# Side-chain changes in a minibinder against a Cytophagales zinc- or iron-chelating protein

Target, a zinc- or iron-chelating protein from Cytophagales: MRQYLHHNDFGCISRCPSGCCLHLYFGNVALCLKADELTEWRRMTARLYQQHAPRLMDPAARCITIPSPVSCQAFVFTLEEVFLLHDLLMSANLLLEAELILAGGATQ

Starting minibinder, 85 residues: MEEEEEEEEEEEEEEEEEEIDKRYLKILVKKLVKLIKELKEQGVDYKQIMKVLMIIAMRYGPEDDIAPVIIEVVEELLKEMAEDE

This is the structural model for those sequences.
């Protein structure tokens, strides 16, 4: 079972050895994401990028907030960091879908 | 006139949406090219690779037309083959 999925200048995403979740790493943070959380974060980062890209006056400003699973905590990102998070999440999503297609393609 | 203002705002929104759509398409194409190359290196059969490409292009590409996705993926793969020689 493939563990490495993708990396970029901001972080990396890999699969847990048991295959039960994904590990998303950025900075000094590691998150465990299940499949539905991967979908949620992929859509959220795409939406945030589209909302902020045309309106953000300073693209280096760290001002885009994503709620943490921990209460009283939030992650705060620049526009580029949101884009790079989406890149990680989309790459993982496509690889996982390819695996499903190859494993179950005769039944679809 | 207000109708002319709305037309200009709609045109600006359409241009922004088209630019974002083009950026999304480029990202999708790059990721598909990388995926195809990795599957080829793993020894996946050509028919299965094409199945993966078609299904993902249908799910994530333009709703009415996957041809732009397929064409760009093929063009990029052919370009890379020429550079390897």
């Amino acid at each position: 079972m493939r563990q490495y999925l993708h990396h970029n200048d901001f972080g990396c995403i890999s699969r847990c050895p048991s295959g039960c979740c994904l590990h998303l790493y950025f900075g000094n943070v590691a998150l465990c994401l299940k499949a539905d959380e991967l979908t949620e974060w992929r859509r959220m980062t795409a939406r945030l990028y589209q909302q902020h890209a045309p309106r953000l006056m300073d693209p280096a400003a760290r001002c885009i907030t994503i709620p943490s699973p921990v209460s009283c905590q939030a992650f705060v990102f620049t526009l580029e960091e949101v884009f790079l998070l989406h890149d990680l999440l989309m790459s993982a999503n496509l690889l996982l879908e390819a695996e499903l297609i190859l494993a179950g393609g005769a039944t679809q | 006139m207000e109708e002319e203002e709305e037309e200009e705002e709609e045109e600006e929104e359409e241009e922004e949406e088209e630019e974002i759509d083009k950026r999304y398409l480029k990202i999708l194409v790059k990721k598909l090219v990388k995926l195809i190359k990795e599957l080829k290196e793993q020894g996946v059969d050509y028919k299965q690779i094409m199945k993966v490409l078609m299904i993902i292009a249908m799910r994530y590409g333009p709703e009415d037309d996957i041809a732009p996705v397929i064409i760009e993926v093929v063009e990029e793969l052919l370009k890379e083959m020429a550079e390897d020689e």

The site was a largely helical surface. Binder helices 1 and 2 lay against the target's nonpolar Met90, Leu94, Ala98, Ile101 and Leu102, beside its acidic Asp87 and Glu97. All structures and outcomes here were computed, and none was measured. Below, target residues are marked as such, and all others belong to the binder.

## Lysine in place of Val44, aspartate in place of Gln48

Gln48 in helix 2 rested on target Leu102, which loop residue Val44 only grazed. The pair was predicted to be very harmful, and no reliable binding arrangement emerged. New charges beside a nonpolar side chain may have been responsible.

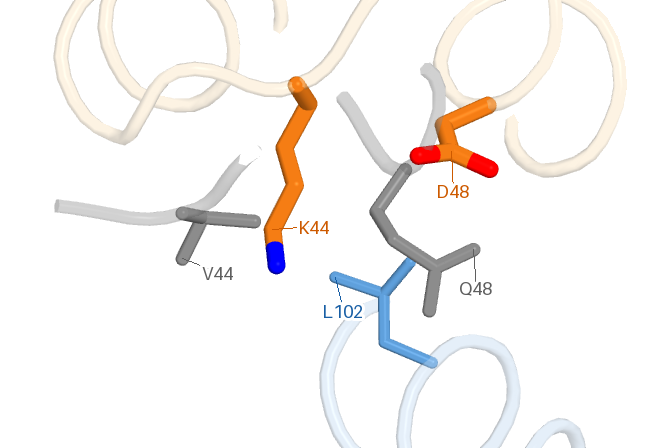
Lys44 and Asp48 near target Leu102, with old side chains gray, new ones orange and target residues blue. Dashes in these pictures mark polar contacts in a single prediction; the text goes by what most predictions agree on, which may be fewer bonds.

## Valine in place of Ile20, methionine in place of Leu35

In helix 1, Ile20 touched target Gln50 and Leu35 touched target Ala98. This variant was predicted to be harmful. Val20 moved to target Tyr49 and Ala53, and Met35 to target Leu94, which Lys31 and Tyr60 left. The rearranged packing may have fitted less well.

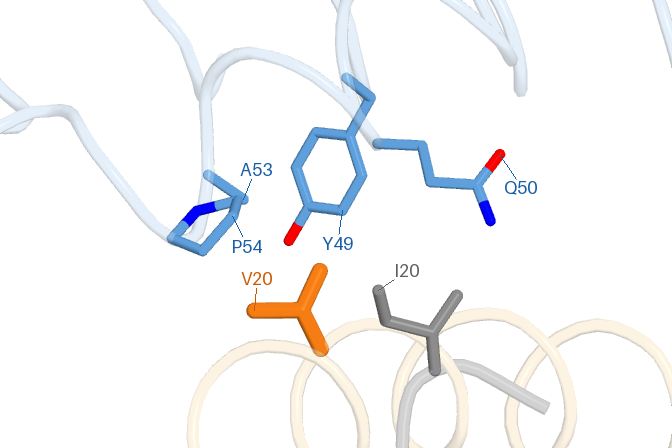
Valine in place of Ile20, with target Tyr49, Gln50 and Ala53.

## Histidine in place of Arg59

Arg59 in helix 2 formed a salt bridge with target Glu97. Replacing it was predicted to be harmful. His59 still hydrogen-bonded to that glutamate, but a shorter, mostly neutral side chain probably could not match the charge pairing.

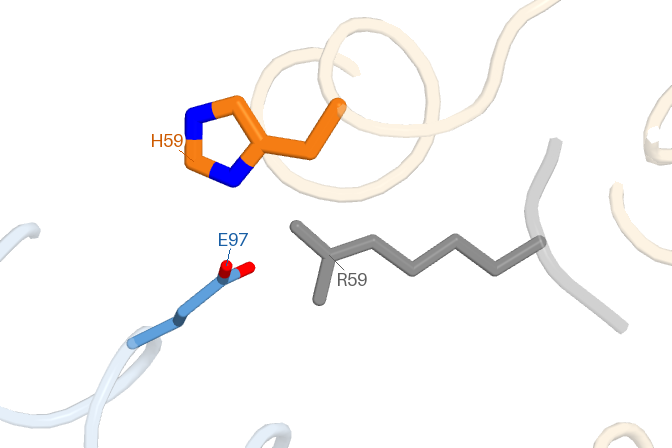
Histidine in place of Arg59 beside target Glu97, with the old binder overlaid on the new pose.

## Aspartate in place of Glu16, methionine in place of Leu35, arginine in place of Lys51

Glu16 brushed target Pro54, Leu35 met target Ala98, and Lys51 lay against target Ile101. Together the changes were predicted to be harmful. The binder shifted and Met35 reached target Leu95, while Asp16 and Arg51 held no lasting contact. Lost packing may explain the result.

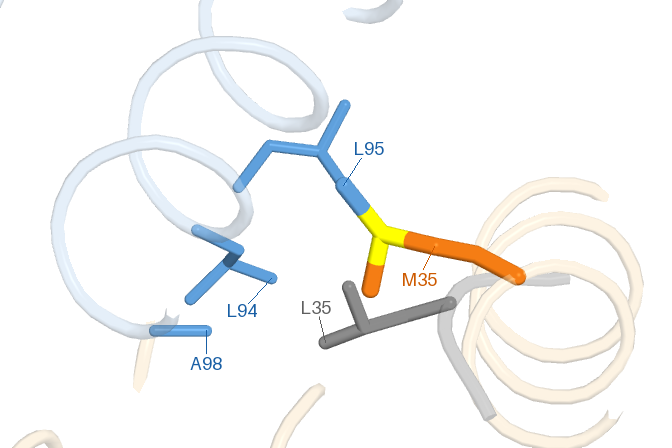
Methionine in place of Leu35, with target Leu94, Leu95 and Ala98.

## Leucine in place of Ile20, arginine in place of Ile55

Ile20 contacted target Gln50, and Ile55 in helix 2 contacted target Ile101. The pair was predicted to be helpful, and this variant replaced the starting design as the running best. Leu20 settled on target Ala53 and Pro54, while Arg55 kept the isoleucine's partner. Leu28, Leu32 and Leu35 gained the target's Met90, Leu94 and Leu95, respectively, suggesting better nonpolar packing along helix 1.

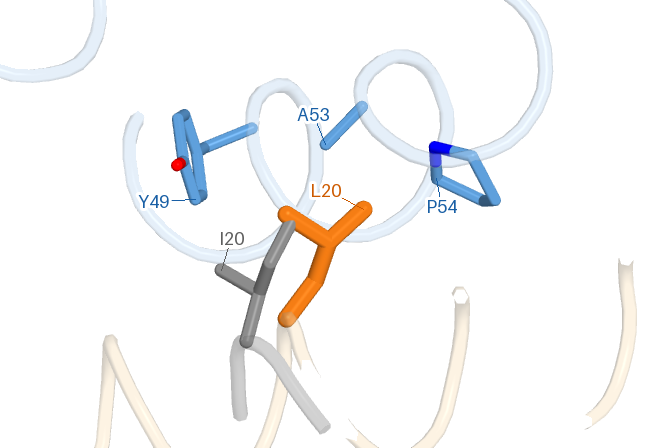
Leucine in place of Ile20 near target Tyr49, Ala53 and Pro54, with the old binder overlaid on the new pose.

## Phenylalanine in place of Tyr24, isoleucine in place of Leu39, serine in place of Asp64

Tyr24 touched the target's Ala46, Gln50 and Met90 and hydrogen-bonded to its His86. Leu39 grazed target Leu102, and loop residue Asp64 formed salt bridges with target Arg42 and Arg43. The combination was predicted to be very harmful. The binder shifted, with Phe24 and Ile39 touching the target but Ser64 disengaged. Losing the salt bridges and the hydrogen bond could both have mattered.

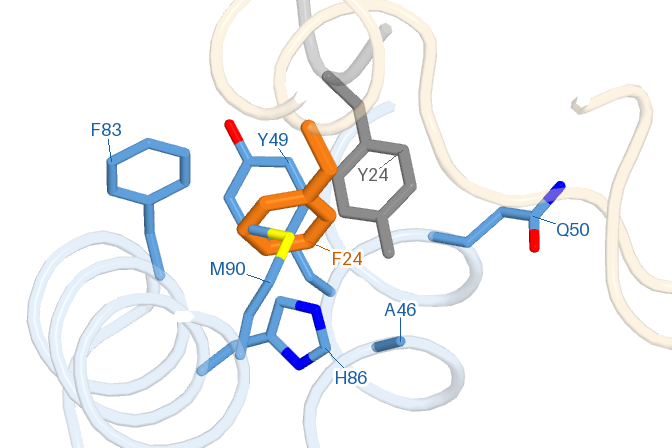
Phenylalanine in place of Tyr24, with target Tyr49, Phe83, His86 and Met90.

## Histidine in place of Met1, phenylalanine in place of Tyr24, isoleucine in place of Lys31

Met1 had no stable contact, and Tyr24 hydrogen-bonded to target His86. Lys31 made a salt bridge to target Asp87 and a hydrogen bond to target Ser91. This set was predicted to be harmful. His1 stayed free, Ile31 met target Met90 and Ser91, and Phe24 lay against target Tyr49, Phe83 and His86. The missing tyrosine hydroxyl was one possible cause, though it was not isolated.

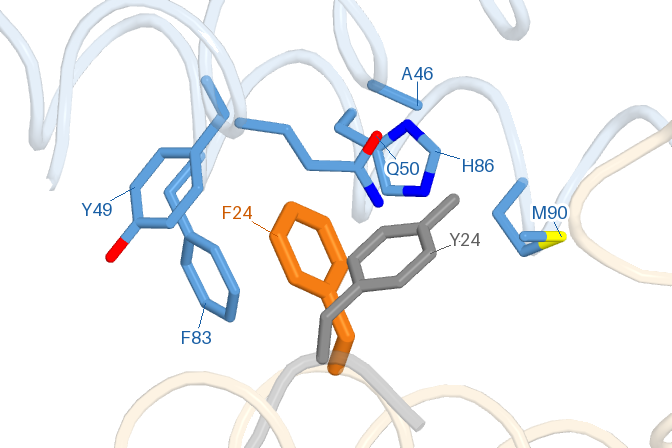
Phenylalanine in place of Tyr24, with target Ala46, Tyr49, Phe83 and His86.

## Leucine in place of Lys31

Besides its polar bonds to target Asp87 and Ser91, Lys31 in helix 1 leaned on target Met90. Leucine was predicted to be helpful and joined the running best. It sat against target Met90 and Ser91, while Ile27 gained target Asp87. Shielding lysine's charge from water may have cost more than its bonds repaid. The earlier isoleucine had the same partners, so its shape or its companion changes presumably made the difference.

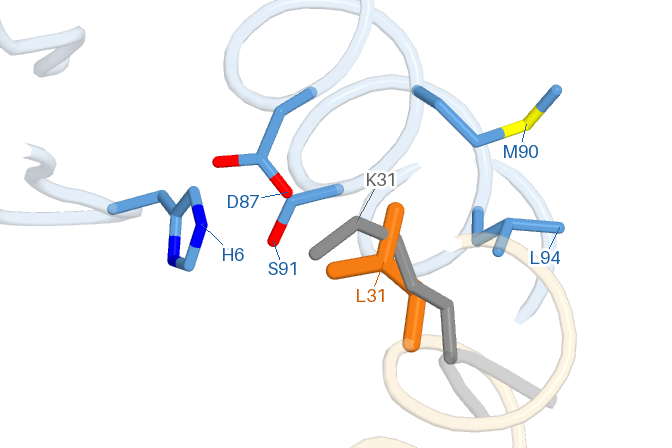
Leucine in place of Lys31, with target Asp87, Met90 and Ser91.

## Histidine in place of Leu31, glutamate in place of Asp64

Leu31 covered target Met90 and Ser91, and Asp64 paired with target Arg42 and Arg43. These changes were predicted to be strongly harmful. His31 hydrogen-bonded to target Asp87, but Glu64 lost both salt bridges despite keeping the charge. Extra length in the loop and polarity at position 31 were both plausible costs.

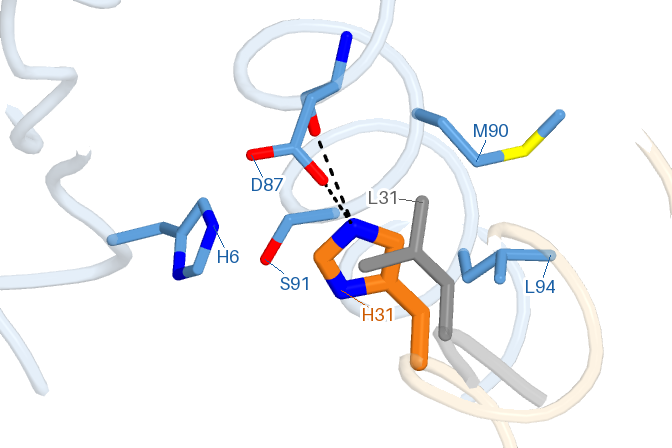
Histidine in place of Leu31, with target His6, Asp87, Met90 and Ser91.

## Valine in place of Glu13, Ile66 and Ala67

Of these three, only Ile66 in helix 3 had a consistent partner, target Met90. Predicted to be helpful, all three valines entered the running best. Val66 kept that contact, the other two stayed off the target, and Tyr24 gained target Ala46 and Gln50. The contacts did not clearly explain the improvement.

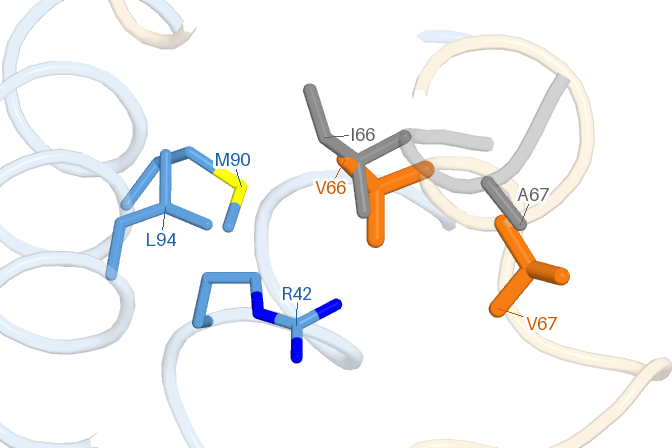
Valine in place of Ile66 and Ala67, with target Arg42, Met90 and Leu94.

## Threonine in place of Ile27, aspartate in place of Leu39

Ile27 lay against target Phe83 and Asp87, while Leu39 skimmed target Leu102. The variant was predicted to be very harmful and could not be placed reliably on the target. Making two nonpolar positions of helix 1 polar may have disrupted its packing.

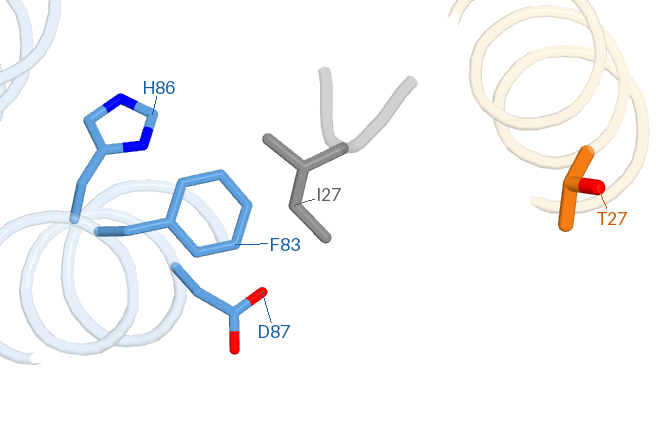
Threonine in place of Ile27 near target Phe83, His86 and Asp87, with the variant overlaid on the earlier pose.

## Histidine in place of Leu28

Leu28 in helix 1 rested on target Met90. This single change was predicted to be very harmful. His28 kept that contact and added a hydrogen bond to target Asp87, but Arg59 and Tyr60 lost some packing. A polar ring probably fitted this spot poorly, even with the new bond.

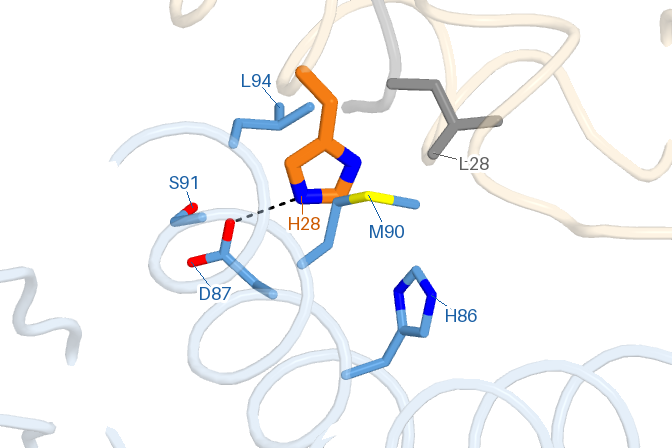
Histidine in place of Leu28, with target Asp87, Met90 and Leu94.

## Phenylalanine in place of Arg23, tyrosine in place of Leu31, phenylalanine in place of Tyr60

Arg23 formed a salt bridge with target Glu80, Leu31 touched target Met90 and Ser91, and Tyr60 hydrogen-bonded to target Asn93. The trio was predicted to be severely harmful. All three new rings found contacts as the binder shifted, and Tyr31 bonded to target Asp87, but the old polar links disappeared. Their loss, or crowding at position 31, could account for the outcome.

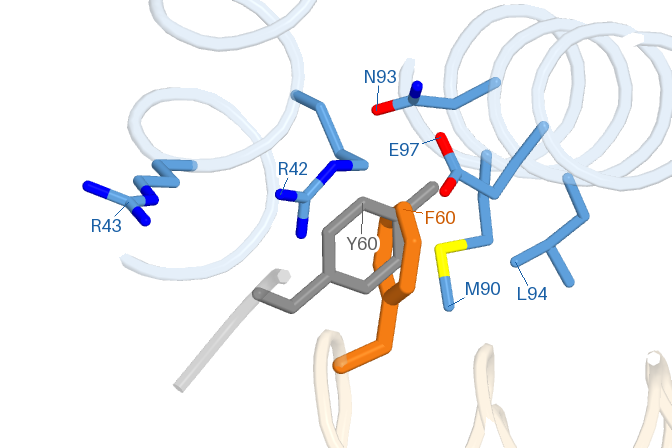
Phenylalanine in place of Tyr60, with target Arg42, Asn93, Leu94 and Glu97.

## Glutamine in place of Leu20, serine in place of Ile27

Leu20 by now had no persistent contact, while Ile27 touched target Phe83 and Asp87. The pair was predicted to be harmless but offered no real gain, so the running best stood. Gln20 brushed target Ala53, and Ser27 retained target Phe83. These positions apparently tolerated some polarity.

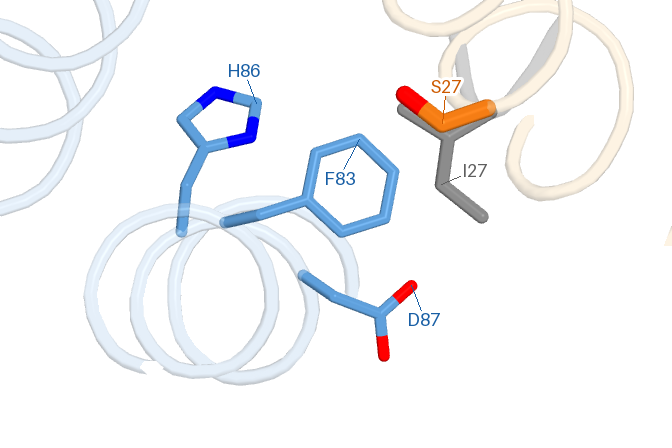
Serine in place of Ile27, with target Phe83, His86 and Asp87.

## Tyrosine in place of Arg23, asparagine in place of Lys34, lysine in place of Ile56

Arg23 paired with target Glu80, Lys34 hydrogen-bonded to target His6, and Ile56 sat against target Glu97 and Ala98. This combination was predicted to be very harmful, yielding no dependable model of the complex. Burying a charge at position 56 may have contributed, as may removing the two polar links.

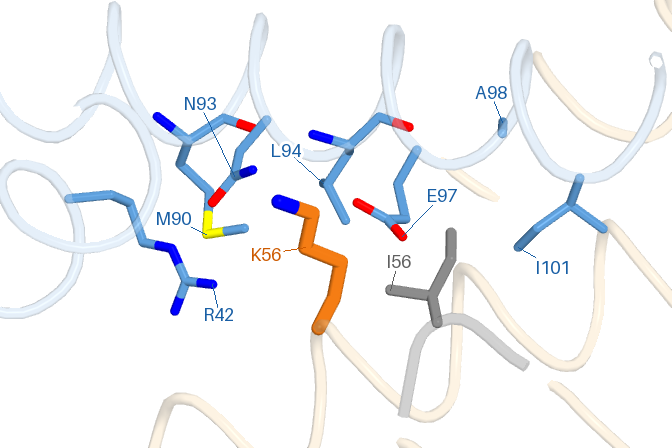
Lysine in place of Ile56 near target Leu94, Glu97 and Ala98, with the variant overlaid on the earlier pose.

## Threonine in place of Asp64

Asp64 bridged target Arg42 and Arg43 from the loop. Threonine alone was predicted to be very harmful. It held no lasting contact, and Leu28 and Ile56 lost packing too, suggesting that the salt bridges helped seat the wider interface.

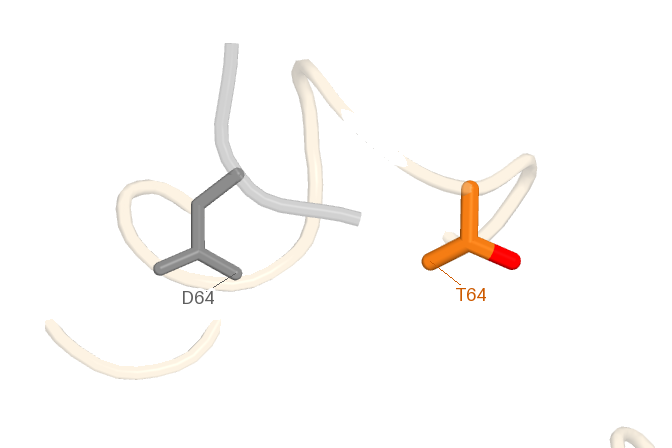
Threonine in place of Asp64, with the old binder overlaid on the new pose.

## Tryptophan in place of Asp64

The starting point was again Asp64 paired with the two target arginines. The change was predicted to be strongly harmful. Trp64 reached target Met90, but the salt bridges vanished and Tyr60 lost hydrogen bonds. Nonpolar bulk seemingly could not substitute for the charge pairing.

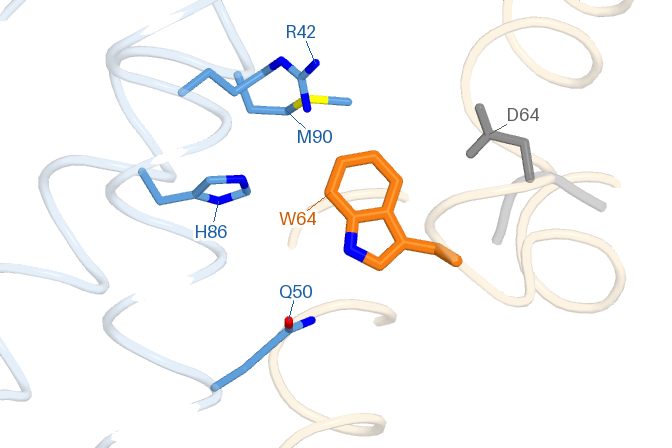
Tryptophan in place of Asp64 near target Arg42, Gln50, His86 and Met90, with the old binder overlaid on the new pose.

## The overall best design and what the target wants

Final sequence: MEEEEEEEEEEEVEEEEEELDKRYLKILVKLLVKLIKELKEQGVDYKQIMKVLMRIAMRYGPEDDVVPVIIEVVEELLKEMAEDE

This design carried Val13, Leu20, Leu31, Arg55, Val66 and Val67, and was predicted to bind far better than the start.

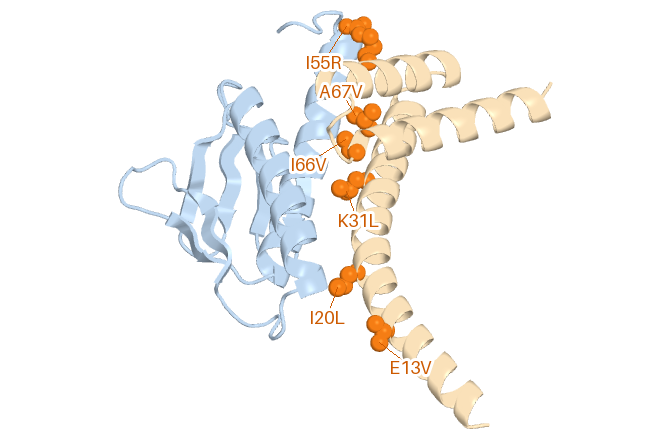
The final complex, with the target pale blue, the binder pale orange and changed side chains as orange spheres.

The predictions favored a nonpolar center: Leu28, Leu31 and Val66 on target Met90, with Leu32, Leu35, Val52 and Ile56 along the target helix from Leu94 to Leu102. Leucine was preferred to histidine at position 28 and to lysine at 31, even though both alternatives bonded to target Asp87.

Around that center, they favored well-matched polar partners, most clearly Asp64 for target Arg42 and Arg43, and Arg59 for target Glu97. Arg23, Tyr24 and Tyr60, facing the target's Glu80, His86 and Asn93, also seemed worth keeping, though they were changed only in combinations. Positions 20 and 27 were more forgiving, accepting glutamine and serine together.

The predictions argued against replacing Asp64, against trading central nonpolar packing for a hydrogen bond and, more tentatively, against adding charges at position 56 or at positions 39, 44 and 48 near target Leu102.